The binder covered a patch of loops and short stretches of strand on a bacterial 4-hydroxy-4-methyl-2-oxoglutarate aldolase, where leucines lay among glycines, glutamines and charged side chains.

Target sequence: MNSMPDFSTCDLCDAHKSDTTGAFRVLPPMFRDFGGLQRFAGPVVTVQCLDDNSLVKAAVESVGEGRVLVVDGGASLRRALLGGTLGAAAANNGWAGVLIDGCVRDAAELAVCQTGIRALGLMPLPTERRQQGLRDLVVRIQGVWVRPGDWLYADEDGTVIADRPLHAA

Starting design, a helical minibinder of 87 residues: SMREFLRDYLEENVKTYRGPPTEAEYEDIARDFDHAKRFAANLFENGKDEQAEEAFEVLEDYARRYHKDPGRALRELREAYEEGKAR

Predicted structure:
Amino acid sequence: MNSMPDFSTCDLCDAHKSDTTGAFRVLPPMFRDFGGLQRFAGPVVTVQCLDDNSLVKAAVESVGEGRVLVVDGGASLRRALLGGTLGAAAANNGWAGVLIDGCVRDAAELAVCQTGIRALGLMPLPTERRQQGLRDLVVRIQGVWVRPGDWLYADEDGTVIADRPLHAA
Amino acid sequence: SMREFLRDYLEENVKTYRGPPTEAEYEDIARDFDHAKRFAANLFENGKDEQAEEAFEVLEDYARRYHKDPGRALRELREAYEEGKAR
């Protein structure tokens, strides 16, 4: 019940808006909310892929431990990287959320998953699975660097990334 | 291999085109090129230099064969390559 950190992305921005080091970053407003949790936060795990969701599947089917999966799909709109089954897996395995620089599908199923799901939009075509992709790389999401072990915070106003937890313990 | 993976990704649609690409098909070619270029540049950022070299070779061939403006695409590709290699 009380596992969700207390935070506001607006408050985090107010506290860190003078940062010039890149330790605090704000994602551009390109991501739509598809999941059942509009607010989520956690340490980041990264996947980079080219229209192949094999590693997205492997990640969400493993224990999430309150982490956020950040998927660098290169902003490709060609295929969906996550659908209803994988959204349910993310929720069931304890992922705080999944943020996808790409598309998802099965909007109605995703909306009831008890996890955060953010993506650029909907695309009904799925990927093929050729066991391709790379995990735990530093990725660039809509021009913003995101590293394994960063912290991601998402709420109604947007998404911020930090190199350490910023919320009150 | 990286070459086989990236070639399969990039050429999935272009292999089906009949005649010169339409404007919509050129838009898809450019989008796929840009996606793969960002993927390749990130390999350098993560120290995957051998895989990055393979990826840029495939992208160069793809741009020459399919891009609507190959000269511009190749200049952009070289810039991304040089920036990635210099990191």

The binder's first helix lay against target Leu50, Asp51, Arg78, Arg79 and Gln132. Its second ran from target Arg78 past Leu50 and Gln48 to Leu137, Val138 and Trp145. Every verdict on binding here, like every structure, came from prediction rather than measurement. Each mutant was built on and compared with the running best, initially the starting design.

## Serine at 39

The first mutant had serine in place of Phe39, a residue on the binder's second helix that rested against target Gln48 and Leu50. It was a far poorer predicted binder and could not be placed reliably on the target. A small hydroxyl group probably could not replace the ring's broad nonpolar face.

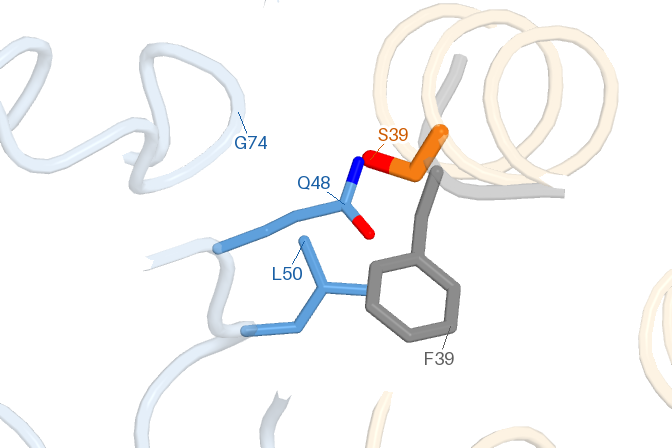
Serine (orange) in place of binder Phe39 (gray), with target Gln48, Leu50 and Gly74 in blue. Only one of the repeated predictions is pictured each time, with dashes for its possible hydrogen bonds; only those that persist from model to model count as bonds in the text.

## Arginine at 85

Arginine went in place of Lys85, on the binder's fourth helix, which had no lasting contact with the target. Predicted binding was essentially unchanged, and the lysine stayed. Arginine found no steady partner either, as one might expect of a swap that preserved charge away from the interface.

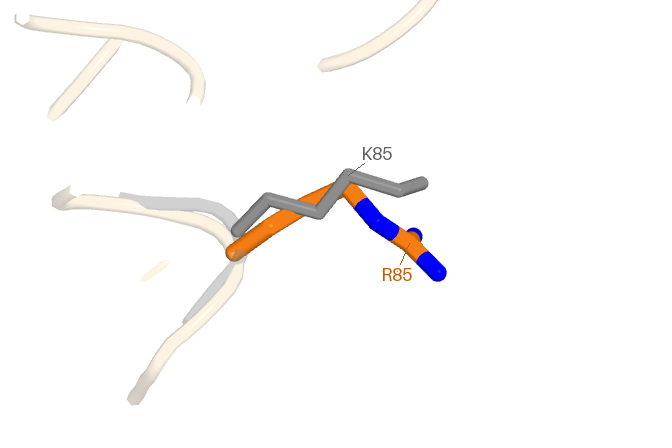
Arginine in place of binder Lys85, with no target residue near enough to draw.

## Glutamine at 8

On the first helix, glutamine was put in place of Asp8, which only grazed target Arg130. The swap was computed to be neutral and was not kept. Glutamine lay more fully against Arg130, but the added contact may merely have offset the loss of a complementary charge.

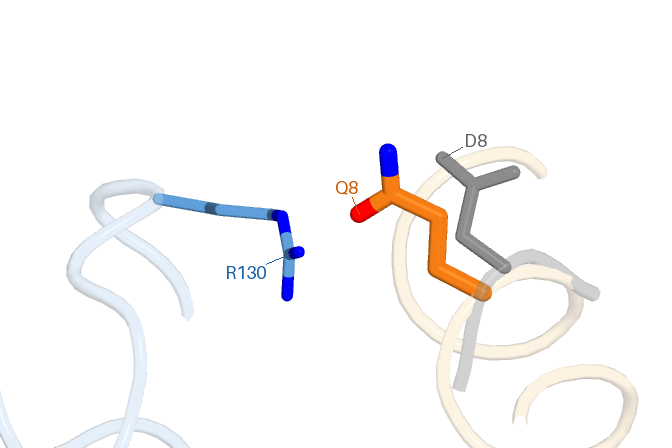
Glutamine in place of binder Asp8, beside target Arg130.

## Glycine at 9

This mutant carried glycine in place of Tyr9, whose ring reached from the first helix to target Leu50, Asp51 and Arg78. It was a poorer predicted binder. Glycine only brushed target Leu50 and Arg130. Although binder Asn13 now leaned on Arg78, binder Phe39, Glu45 and Asn46 lost their packing against target Leu50, Trp145 and Val138, respectively. Removing the ring and making the helix more flexible probably loosened the wider fit.

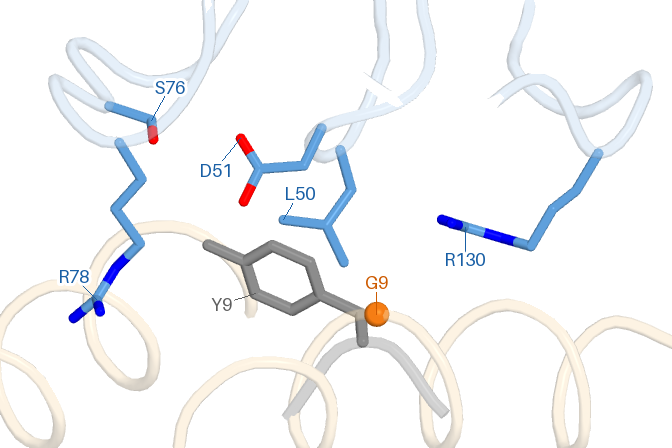
Glycine in place of binder Tyr9, with target Leu50, Asp51, Ser76, Arg78 and Arg130.

## Methionine at 13

Methionine went in place of Asn13, a first-helix residue in glancing contact with target Arg78. This was a better predicted binder and became the running best. Methionine settled against Arg78, plausibly because its flexible side chain could lie along the arginine's hydrocarbon stem.

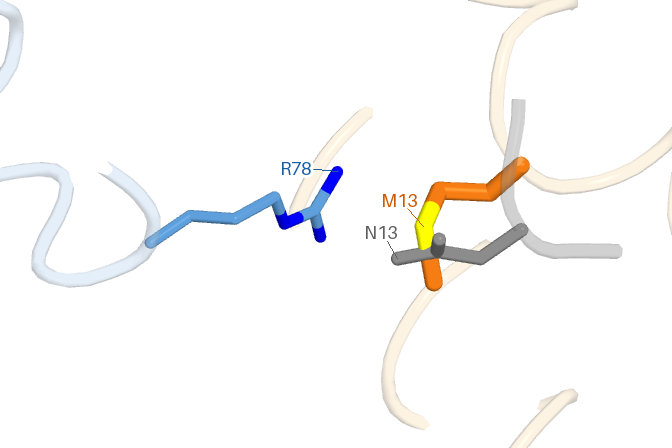
Methionine in place of binder Asn13, beside target Arg78.

## Isoleucine at 39

With Met13 present, isoleucine was tried in place of Phe39, which now touched target Leu134 as well as Gln48 and Leu50. The swap was computed to be strongly unfavorable. Isoleucine still met Gln48 and Leu50 but not Leu134, suggesting that hydrophobicity was insufficient without the ring's reach and flat shape.

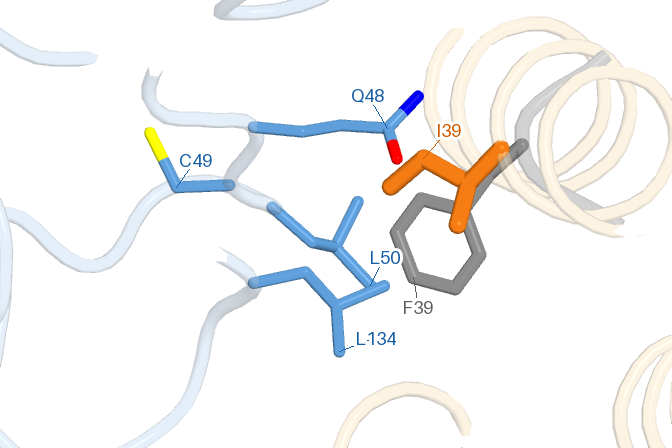
Isoleucine in place of binder Phe39, with target Gln48, Cys49, Leu50 and Leu134.

## Proline at 39

Proline in place of Phe39 altered the same contact with target Gln48, Leu50 and Leu134. The mutant was a far poorer predicted binder, and no trustworthy arrangement of the complex emerged. Besides lacking the aromatic ring, proline has no backbone amide hydrogen and may have distorted the second helix.

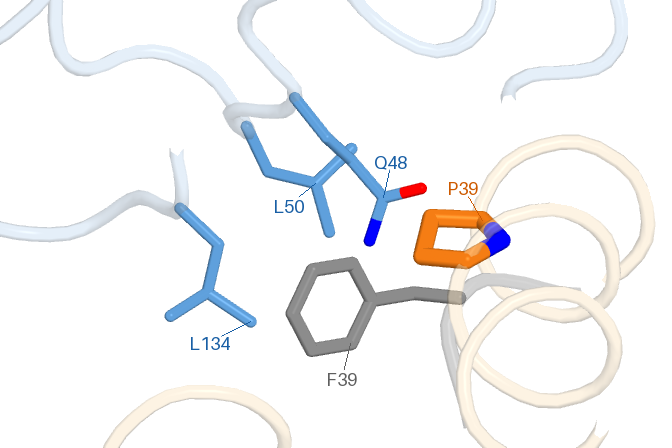
Proline in place of binder Phe39, with target Gln48, Leu50 and Leu134.

## Arginine at 8

Next came arginine in place of Asp8, reversing the charge of the residue that skimmed target Arg130. This was computed to be unfavorable. The new side chain lay against Arg130, bringing positive charges together. Since uncharged glutamine had been tolerated here, repulsion seemed a likelier cause than loss of the aspartate.

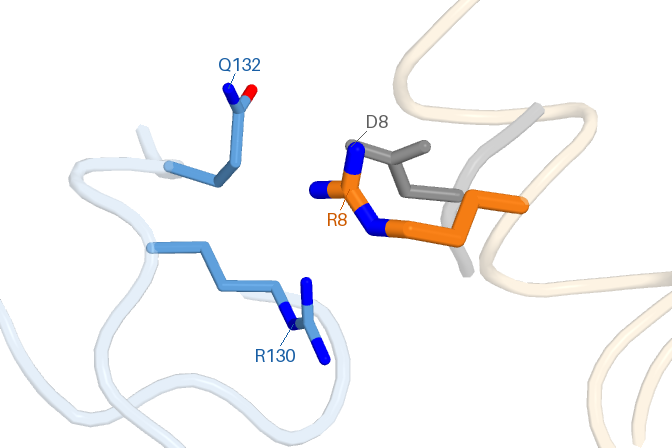
Arginine in place of binder Asp8, near target Arg130 and Gln132.

## Glutamate at 35

Glutamate went in place of His35, which reached from the second helix to hydrogen-bond with the backbone of target Gly74. The result was a much poorer predicted binder. Glutamate touched target Ser76, and the backbone bond was gone. A carboxylate normally cannot donate a hydrogen bond and is costly to bury, either of which could have made it a poor match for this loop.

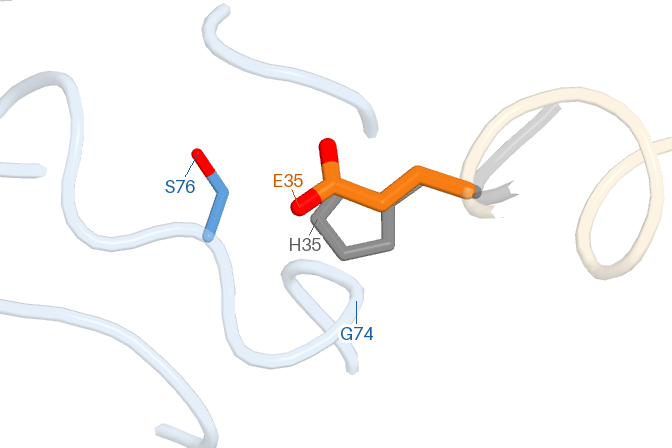
Glutamate in place of binder His35, with target Gly74 and Ser76.

## Tryptophan at 39

Tryptophan in place of Phe39 offered a larger aromatic group to target Gln48, Leu50 and Leu134. It was computed to be highly unfavorable. The indole lay against Gln48 and hydrogen-bonded to it, but packed against neither leucine, and binder Asn42 lost its own bond to Gln48. The bigger ring apparently could not sit where phenylalanine had.

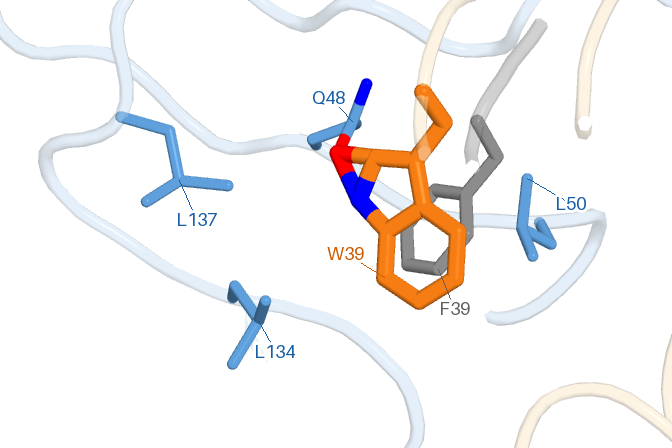
Tryptophan in place of binder Phe39, with target Gln48, Leu50, Leu134 and Leu137.

## Tyrosine at 12

This mutant had tyrosine in place of Glu12, a first-helix residue that formed a salt bridge with target Arg79 while lying near the like-charged target Glu128. It was a poorer predicted binder. Tyrosine rested on Glu128 and hydrogen-bonded to it, but the lost salt bridge was presumably worth more than this contact and the relief from repulsion.

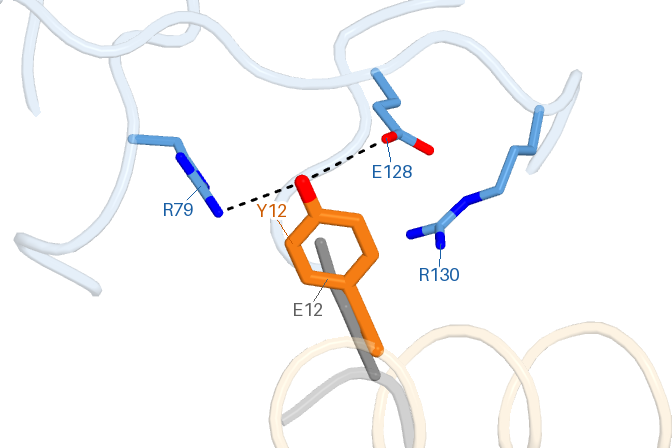
Tyrosine in place of binder Glu12, with target Arg79, Glu128 and Arg130.

## Threonine at 39

Threonine was put in place of Phe39, opposite target Gln48, Leu50 and Leu134. The swap was computed to be very unfavorable and left the binder's position uncertain. Short, polar and branched near the backbone, threonine probably could not span the space between the leucines.

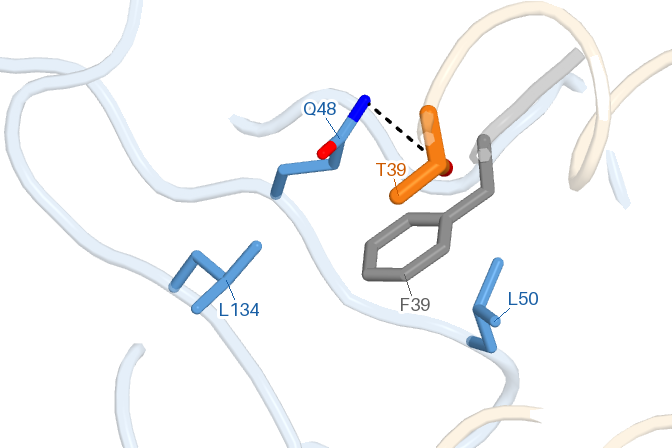
Threonine in place of binder Phe39, with target Gln48, Leu50 and Leu134.

## Alanine at 39

Alanine in place of Phe39 left a methyl group where the ring had met target Gln48, Leu50 and Leu134. This gave a far poorer predicted binder with no dependable placement. Because alanine suits helices well, the result pointed to the missing ring rather than a weakened helix.

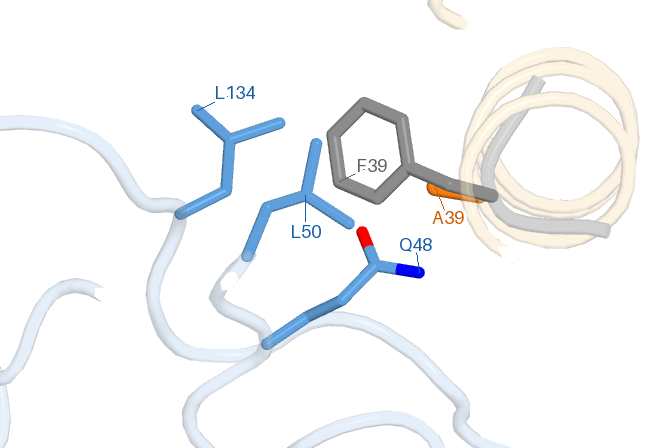
Alanine in place of binder Phe39, with target Gln48, Leu50 and Leu134.

## Tyrosine at 5

Tyrosine went in place of Phe5, which sat early in the first helix against target Leu50 and Gln132. The swap was computed to be favorable and joined Met13 in the running best. Tyrosine preserved those contacts, reached target Gly133 and hydrogen-bonded to the backbone of Leu50. Its hydroxyl probably supplied a polar anchor at no cost to the ring's packing.

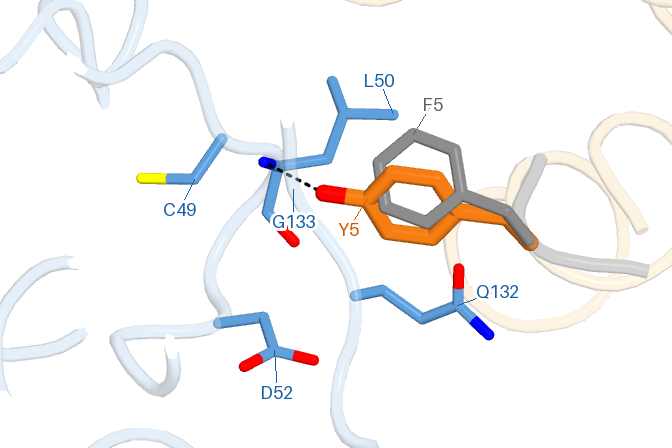
Tyrosine in place of binder Phe5, with target Cys49, Leu50, Asp52, Gln132 and Gly133.

## Asparagine at 39

On that background, asparagine was tried in place of Phe39, still in contact with target Gln48, Leu50 and Leu134. The mutant was a much poorer predicted binder, and its orientation on the target was unresolved. Though planar, an amide was presumably too small and polar for this site.

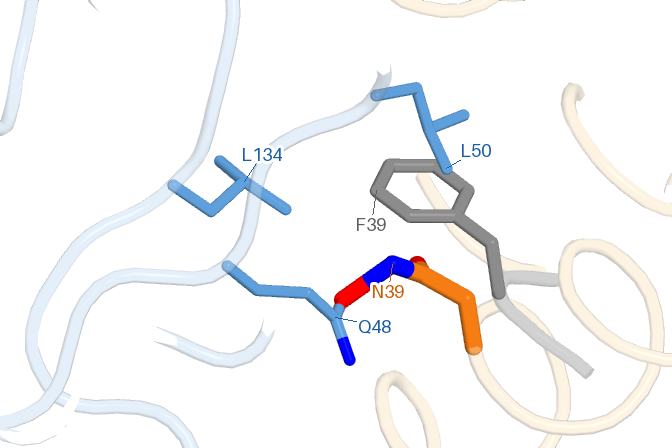
Asparagine in place of binder Phe39, with target Gln48, Leu50 and Leu134.

## Valine at 6

Valine in place of Leu6 shortened a first-helix side chain that lay against target Leu50. This was a far better predicted binder and became the running best. Valine itself made only slight contact with Leu50, but neighboring binder Tyr5 gained packing against target Asp52 and Arg130 and a hydrogen bond to Asp52. The benefit thus seemed indirect, with the smaller residue letting the tyrosine seat more closely.

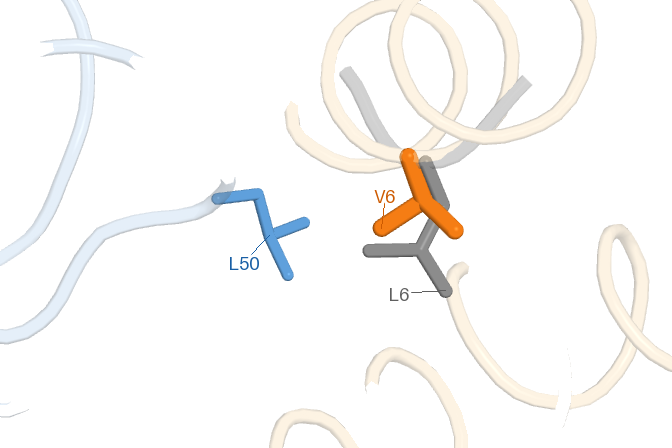
Valine in place of binder Leu6, beside target Leu50.

## Alanine at 46

Alanine went in place of Asn46, late in the second helix, which touched target Leu137 and Val138 and hydrogen-bonded to the Val138 backbone. The swap was computed to be favorable and was carried forward.

Alanine only grazed target Leu134 and Leu137, and the binder shifted. Its Val6 closed onto target Leu50, and its Asp8 formed a salt bridge with target Arg130. Binder Glu12 lost a bridge to Arg130 and traded one acidic target neighbor, Glu128, for another, Asp51, while binder Tyr5 left target Gly133. The gain may have come from this reseating or from alanine's preference for helices; no single contact explained it.

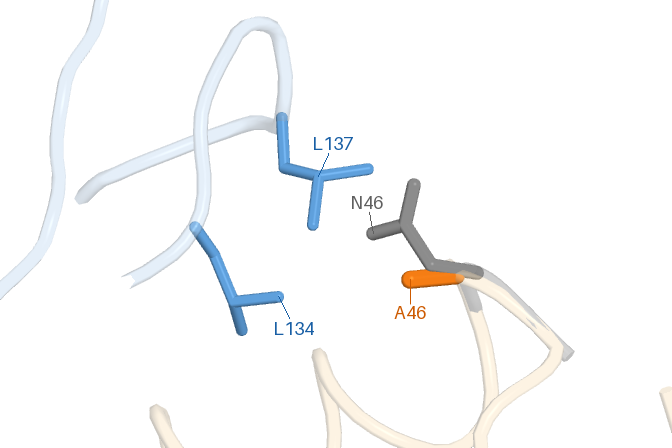
Alanine in place of binder Asn46, near target Leu134 and Leu137, with the old binder laid onto the new pose.

## Aspartate at 13

Aspartate was put in place of Met13, which rested on target Arg78. Predicted binding was about the same, so methionine stayed. Aspartate also packed against Arg78 and added a salt bridge, and the backbone of binder Tyr9 gained a hydrogen bond to that arginine. Charge pairing and nonpolar packing seemed comparable ways to engage it, and the original asparagine had offered little of either.

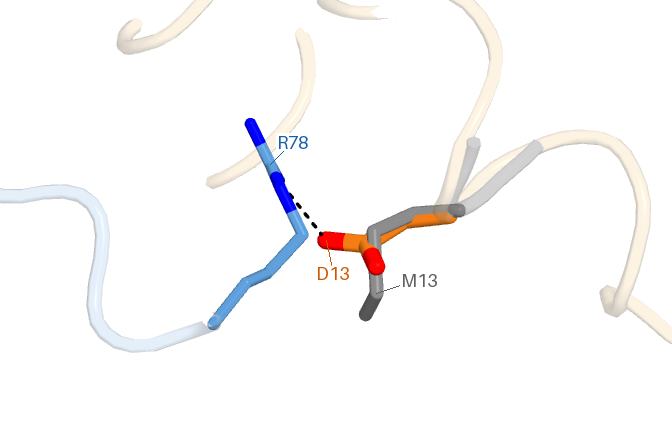
Aspartate in place of binder Met13, beside target Arg78.

## The best design and what the target wants

The best of the series combined Tyr5, Val6, Met13 and Ala46. It was a far better predicted binder than the start, with a confidently modelled interface.

Its sequence: SMREYVRDYLEEMVKTYRGPPTEAEYEDIARDFDHAKRFAANLFEAGKDEQAEEAFEVLEDYARRYHKDPGRALRELREAYEEGKAR

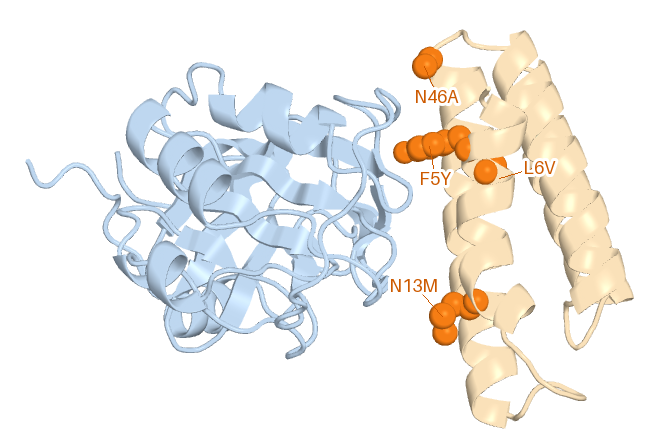
The final complex, with the target pale blue, the binder pale orange and the side chains that differ from the start as orange spheres.

The predictions favored a binder whose first two helices closed around target Leu50. On the second helix, they favored phenylalanine at 39, spanning target Gln48, Leu50 and Leu134; every replacement tried, whether small, polar, aliphatic or larger, fared far worse. Histidine at 35, which ended up hydrogen-bonded to the backbone of target Cys49, was much preferred to glutamate. Binder Asp32 paired with target Arg78, and binder Asn42 bonded to target Gln48 and Val138, but neither position was varied.

On the first helix, the predictions favored tyrosine at 5, for both packing and hydrogen bonding, and tyrosine over glycine at 9. Facing the target's arginines, they favored glutamate at 12, methionine or aspartate at 13, and aspartate or glutamine at 8. Smaller residues, valine at 6 and, on the second helix, alanine at 46, apparently let the other side chains settle. The changes to avoid, by these computations, were replacing Phe39, stripping the ring from 9, putting an acid at 35, giving up the salt bridge at 12 and setting a positive charge against target Arg130.